A tryptophan, set on a strand among tyrosines and glutamines, marks the site on our target, a Knr4/Smi1-like domain-containing protein from Chitinophaga. Its partner is a minibinder of 93 residues.

Target sequence: MRLKYLLFLEPYMDVLGKYEKLEGISEEEIEDLERAFNVTLPDAYKEYLLFFGKESGQLLTAYYTEIKYLPETRSEAIAALNFDDEKPGPKADINENYFLFGQWQGYVFYFFDCTEKHEDPPVYILRDSGEIILYKPSFSSFIKEDGLNPVIEASK

Starting binder: MSIIAYPKLKYFASSGGLEEEELERILKRLKKKKNPKPQDFAEVLEDLIELLKKVLEDPEGYGIDEEDVEYIRFKLAFITLVYKADKEAYESQ

The two are predicted to dock like this:
Amino acid sequence: MRLKYLLFLEPYMDVLGKYEKLEGISEEEIEDLERAFNVTLPDAYKEYLLFFGKESGQLLTAYYTEIKYLPETRSEAIAALNFDDEKPGPKADINENYFLFGQWQGYVFYFFDCTEKHEDPPVYILRDSGEIILYKPSFSSFIKEDGLNPVIEASK
Amino acid sequence: MSIIAYPKLKYFASSGGLEEEELERILKRLKKKKNPKPQDFAEVLEDLIELLKKVLEDPEGYGIDEEDVEYIRFKLAFITLVYKADKEAYESQ
């Protein structure tokens, strides 16, 4: 398989895999994830999973985006929203159409709005305050700007 | 309280050869926090930056092989970028 949405990564594969290896998951494993989360995943994100989903090397250094973190990401976000639970009323929850694919430090969570199918969708941030922010116009731009560019900068 | 950041930061900060005791001394503050905030990470990142600078000044003294020096240099450069970005965002609030 060749990269399509993330083609800009191809010149940097040696840099991205220099210290930690790059390893994806199979299409069958992606289908298992879609069933487990009851979601249709975006094509650009499936591409990330195919090449980097198991071991992302230096791509997205310090982010929690590898598949081993996915089972906990939504529950961690819900816990963060409800950390200050001295307040009365129902606990905060997260729209079931939001697929949380990663996080930064436990107080910033990244997600796709999967209400409608997108090949390379916008990336939203959910903060532990409950604030939702349109963060990047596409997953591919998120990978380039957050995942790759800091690694290139740090490698020079 | 999320403790995801502590194991990931510990893994990232470690290198082939750097003693776990050195890292534990610095990272212990995050381990004890119930709800760590960006400032708590910034303080830990400052200490990690200082440690990595000292290691690069005398890698042999820390038991660091020449082949791992480049990885430590990458870690220092990356953590420095993260620290500057986090600090600027935090202070602009």

Every structure and outcome here is computed, with no measured affinity behind it. Each mutant is compared with the parent, the best design so far, and edits always refer to the binder.

## Mutant 1: Y71E and F78S

For binding to the target, Y71E with F78S is predicted to be harmful. In the parent, Tyr71 on helix 4 rests on the target's Tyr19 and hydrogen-bonds to Glu20, while Phe78 covers the target's Thr61, Pro150 and Ala154. The mutant has no reliable pose, and either ring's loss could be responsible.

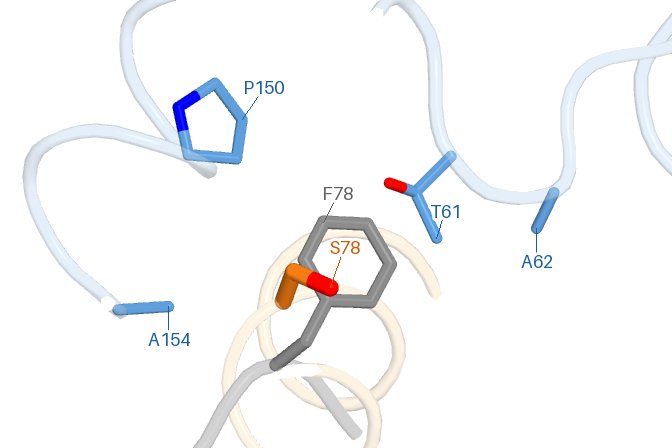
F78S beside the target's Thr61, Pro150 and Ala154, with the old side chain gray, the new one orange and target residues blue. Throughout, dashed lines are the polar contacts of just the one model drawn; some don't hold up in repeat predictions, and the text doesn't count them.

## Mutant 2: L81A

When L81A is applied, contact with the target should weaken. Leu81 on helix 4 lies against the target's Glu153, which alanine may be too short to reach. That is an inference, since this pose is also uncertain.

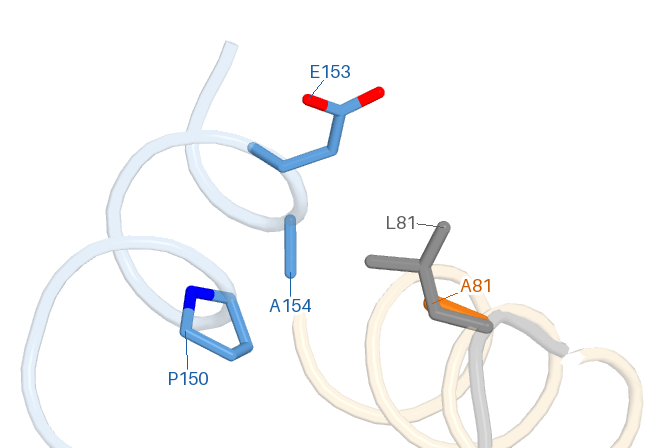
L81A, overlaid on the parent's pose, near the target's Pro150, Glu153 and Ala154.

## Mutant 3: F78M

With F78M, the predicted affinity rises. Methionine keeps the ring's contacts with the target's Thr61, Pro150 and Ala154 and adds Val151, so a flexible nonpolar chain seems to fit this patch better. The binder's Ala85 also meets the target's Trp104, while Leu81 leaves Glu153. This becomes the parent.

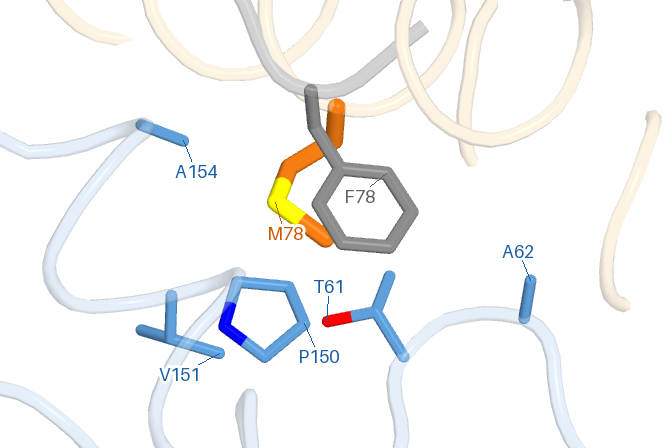
F78M among the target's Thr61, Pro150, Val151 and Ala154.

## Mutant 4: F12M and L18K

F12M with L18K is predicted to be highly beneficial. On helix 1, Met12 touches the target's Ala62 as well as Thr61, while loop position 18 makes no lasting contact before or after. The binder's Ile3 settles on the target's Tyr64, Gln103 and Gln105 as Ile4 lets go. Neither edit can claim the gain alone, and both are carried forward.

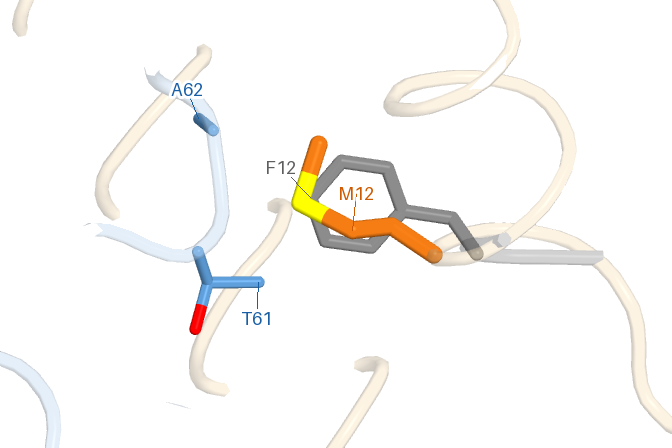
F12M beside the target's Thr61 and Ala62.

## Mutant 5: Y6L and M12F

When Y6L and M12F are applied, binding should weaken sharply. Loop position 6 only grazes the target's Tyr64 either way, and Phe12 touches the same residues as Met12. However, the binder's Ile4 again replaces Ile3 on the target, hinting that the arrangement of the N-terminus matters. The parent stays.

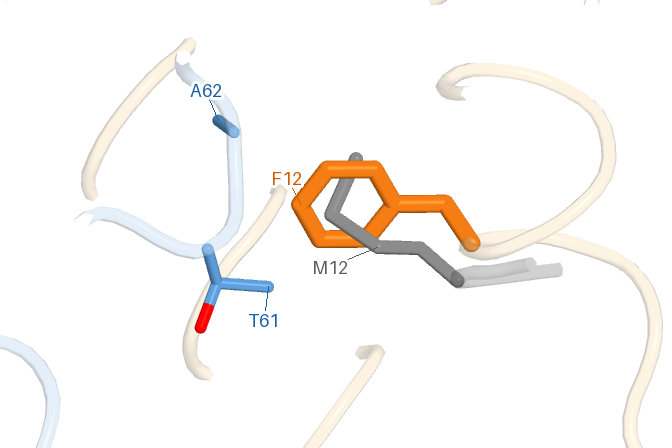
M12F beside the target's Thr61 and Ala62.

## Mutant 6: Y11S and Q39K

With Y11S and Q39K, the computed affinity rises. On helix 1, Tyr11 hydrogen-bonds to the target's Glu20 and Gln58, whereas serine just brushes Glu20. Position 39 on helix 3 has no stable contact in either form, and the binder's Met12 leaves the target's Thr61. These contacts do not explain the gain. Both edits enter the parent.

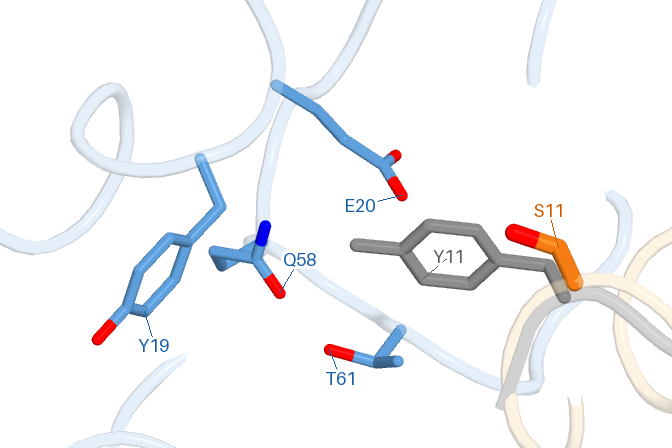
Y11S near the target's Glu20 and Gln58.

## Mutant 7: P7V and Y71W

P7V with Y71W is predicted to be very harmful. Pro7 on helix 1 sits against the target's Tyr64 and Tyr69, contacts that valine loses. Trp71 still touches the target's Tyr19 but, lacking a hydroxyl, gives up the bond to Glu20. The binder's Met1 also releases the target's Lys68 and Tyr69.

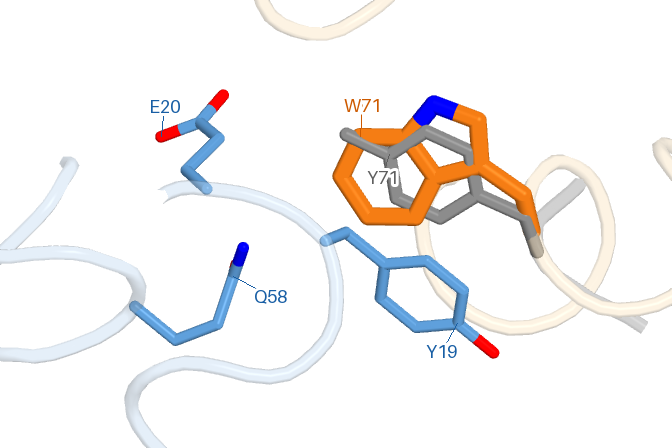
Y71W beside the target's Tyr19 and Glu20.

## Mutant 8: S2V and K8R

When S2V and K8R are applied, binding should weaken greatly. Valine cannot make the hydrogen bond from Ser2, in the N-terminal loop, to the target's Glu76. Lys8 on helix 1 lies along the target's Ala62, Tyr63, Tyr64 and Tyr69 and pairs with Glu66. Arginine adds a salt bridge to Glu20 and reaches Thr61, but of that packing keeps only Tyr64, and the binder's Met1 detaches. Extra charge pairing apparently fails to compensate.

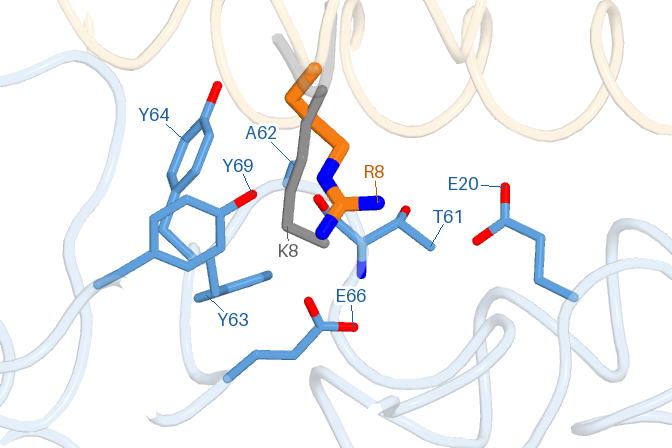
K8R among the target's Glu20, Thr61, Tyr64, Glu66 and Tyr69.

## Mutant 9: P38S and F41Y

With P38S and F41Y, the predicted affinity falls steeply. Both helix 3 residues lean on the target's Tyr107 in the parent, and neither replacement does, although Tyr41 gains a hydrogen bond to Gln105. The pose moves, suggesting that nonpolar cover on Tyr107 helps seat the binder.

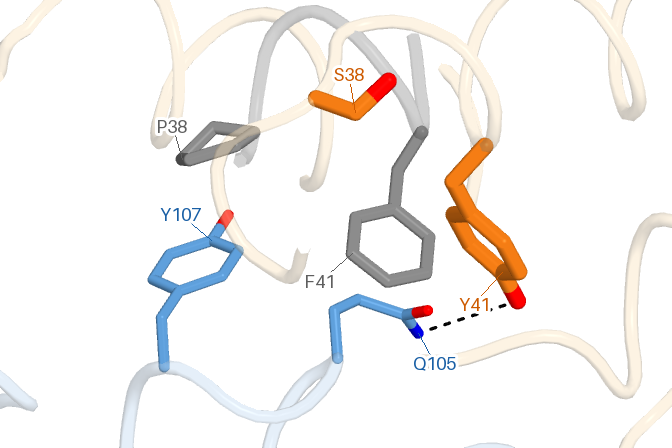
P38S and F41Y near the target's Gln105 and Tyr107.

## Mutant 10: E70A and L81K

E70A with L81K is expected to be harmful to binding. Position 70 on helix 4 hardly touches the target either way. Lys81 keeps leucine's contact with the target's Pro150 and trades packing on Glu153 for a salt bridge. Exposed ion pairs often earn little against water, and the binder's Met1 again loses its hold.

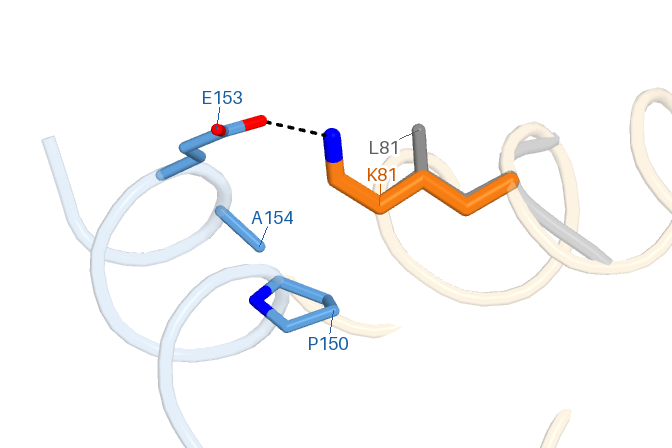
L81K beside the target's Pro150 and Glu153.

## Mutant 11: K34V

When K34V is applied, contact with the target should weaken markedly. Both side chains touch the target's Phe83, so the local contacts do not explain it. The pose shifts and the binder's Met1 leaves its site, perhaps because a branched residue reshapes the loop around position 34.

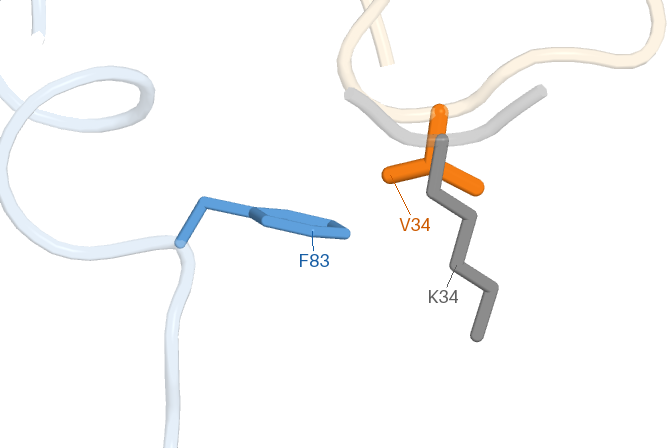
K34V beside the target's Phe83.

## Mutant 12: P7R and A77R

With P7R and A77R, the modelled affinity falls a long way. On helix 4, Arg77 keeps alanine's contact with the target's Ala154 and adds a hydrogen bond to its backbone. Arg7, like valine earlier, loses the target's Tyr64 and Tyr69, and the binder's Met1 comes away. Proline may help position the N-terminus.

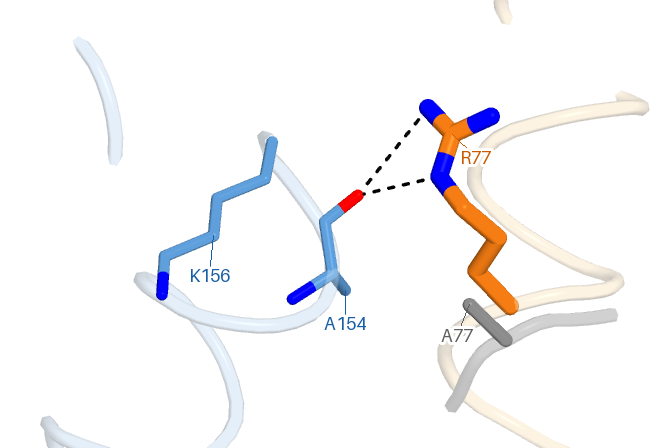
A77R near the target's Ala154 and Lys156.

## Mutant 13: K8R and F74N

K8R with F74N is predicted to be severely harmful. Phe74 on helix 4 normally nestles among the target's Tyr19, Gln58, Val151 and Ala154, a space that small, polar asparagine would probably fill poorly. Lys8 is replaced too, and no dependable pose emerges to separate the effects.

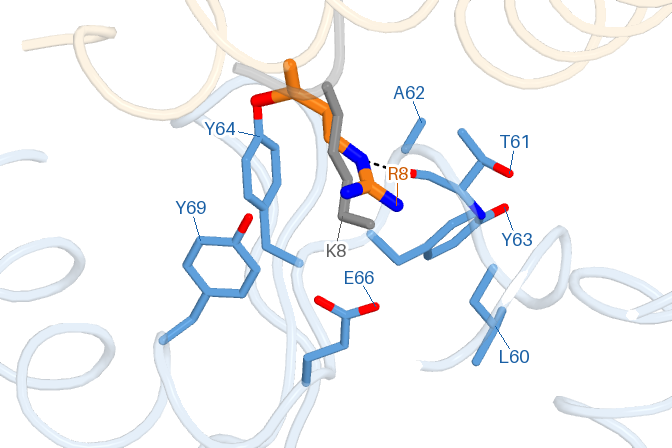
K8R near the target's Ala62, Tyr63, Tyr64, Glu66 and Tyr69.

## Mutant 14: P38E and F74Y

When P38E and F74Y are applied, binding should weaken. Glu38 loses proline's contact with the target's Tyr107. Tyr74 hydrogen-bonds to the target's Gln58 and reaches Ser155 but leaves Val151. The pose shifts, as it did when Pro38 was last replaced.

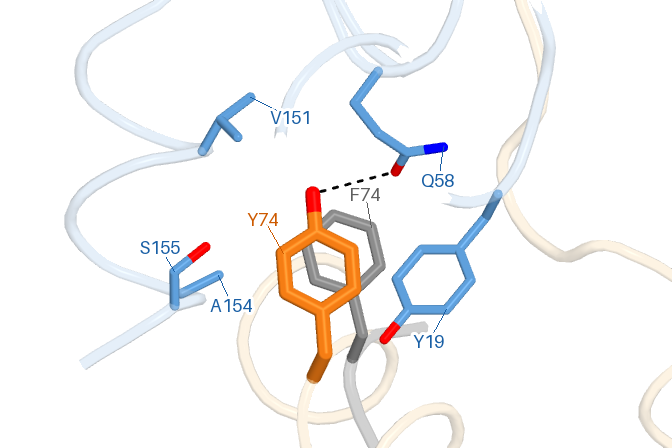
F74Y among the target's Tyr19, Gln58, Val151, Ala154 and Ser155.

## Mutant 15: F74S

With F74S, the predicted affinity falls drastically. Serine hydrogen-bonds to the target's Gln58 but gives up all the ring's packing, and the binder's N-terminus rearranges. This lone edit isolates position 74, where a polar bond appears to be a poor substitute for nonpolar bulk.

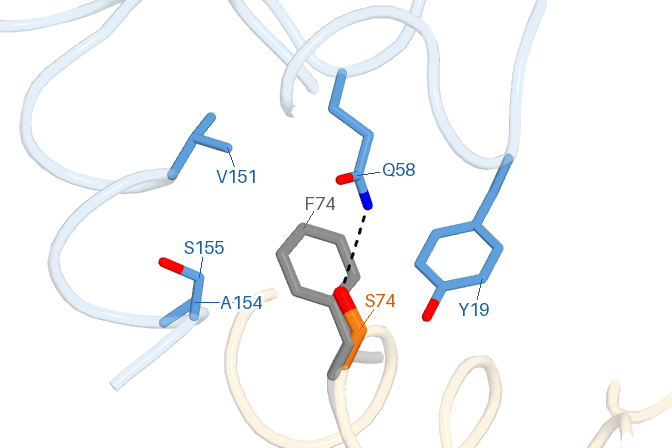
F74S among the target's Tyr19, Gln58, Val151 and Ala154.

## Mutant 16: S2K and D86M

S2K with D86M is computed to be very harmful. Lys2 loses serine's bond to the target's Glu76, despite its complementary charge. Asp86 on helix 4 hydrogen-bonds to the target's Trp104, Gln105 and Tyr107, whereas methionine merely rests on Trp104. The pose moves, plausibly because polar anchors are gone.

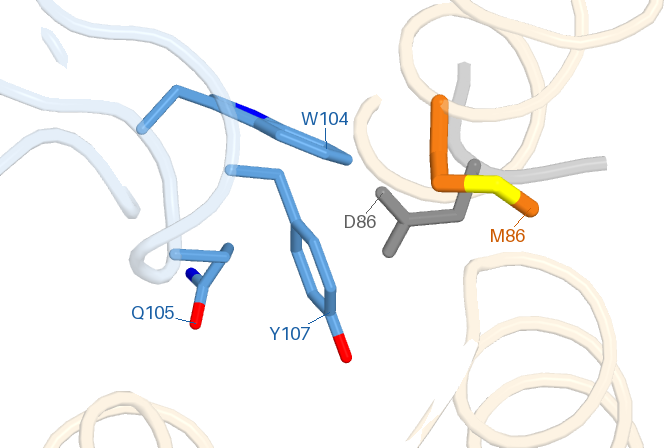
D86M beside the target's Trp104, Gln105 and Tyr107.

## Mutant 17: F74H and M78L

When F74H and M78L are applied, binding should weaken substantially. Leu78 matches methionine's contacts. His74 hydrogen-bonds to the target's Gln58 and the Ala154 backbone but loses Val151, and the binder's Met1 detaches. This fits a preference for a nonpolar ring at 74, though leucine may share the cost.

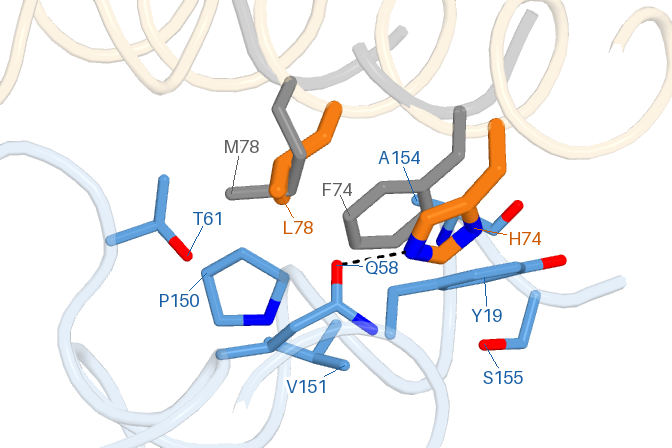
F74H and M78L near the target's Tyr19, Gln58, Thr61, Pro150, Val151 and Ala154.

## Mutant 18: L81M and D86F

With L81M and D86F, the expected affinity falls sharply. Met81 adds the target's Ala154 to leucine's contacts. Phe86 still lies against the target's Trp104 and Tyr107 but cannot make aspartate's hydrogen bonds, and the binder's Met1 is again dislodged. Added nonpolar surface seems unable to replace those bonds.

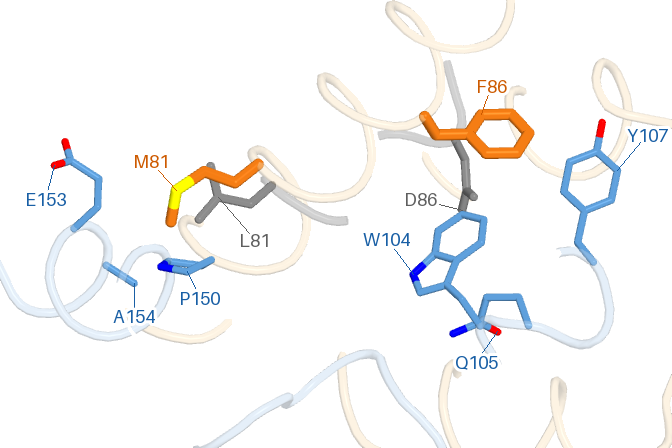
L81M and D86F near the target's Trp104, Gln105, Tyr107, Pro150, Glu153 and Ala154.

## What the target wants

The best design is mutant 6, carrying Y11S, F12M, L18K, Q39K and F78M. It has a confidently modelled interface and is predicted to bind far better than the start.

Final binder: MSIIAYPKLKSMASSGGKEEEELERILKRLKKKKNPKPKDFAEVLEDLIELLKKVLEDPEGYGIDEEDVEYIRFKLAMITLVYKADKEAYESQ

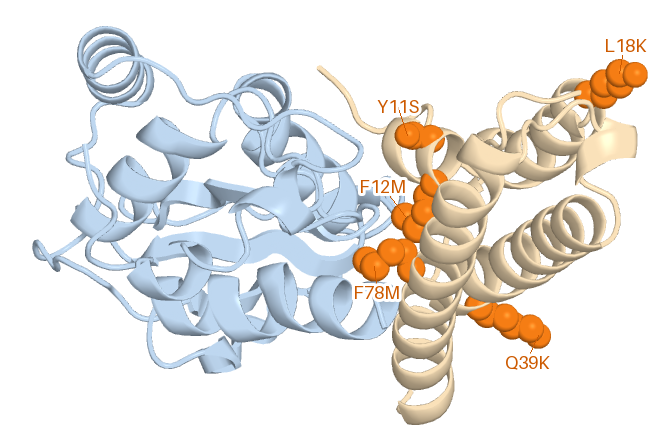
The final complex, with the target pale blue, the binder pale orange and the side chains changed from the start as orange spheres.

On helix 4, the predictions favor nonpolar side chains facing the target's Tyr19, Thr61 and Pro150 to Ala154: phenylalanine at 74, methionine at 78 and leucine at 81. Lone edits support each choice. Paired edits suggest keeping hydrogen-bonding groups on either side, with Tyr71 for the target's Glu20 and Asp86 for its Trp104, Gln105 and Tyr107.

Elsewhere, they favor Pro38 and Phe41 over the target's Tyr107, Lys34 beside its Phe83, and Met12 against its Ala62. At the N-terminus, the binder's Ile3, Pro7 and Lys8 cover the target's Tyr64 and Tyr69, while Ser2 bonds to Glu76. Met1 loses its grip in many weaker mutants, even after distant edits, so that loss may be a symptom rather than a cause.

The predictions argue against shrinking residues 74 or 81, putting polar groups at 74, replacing either interface proline, or making 86 nonpolar. A new hydrogen bond or salt bridge is no assurance of better predicted binding when existing packing is lost along the way.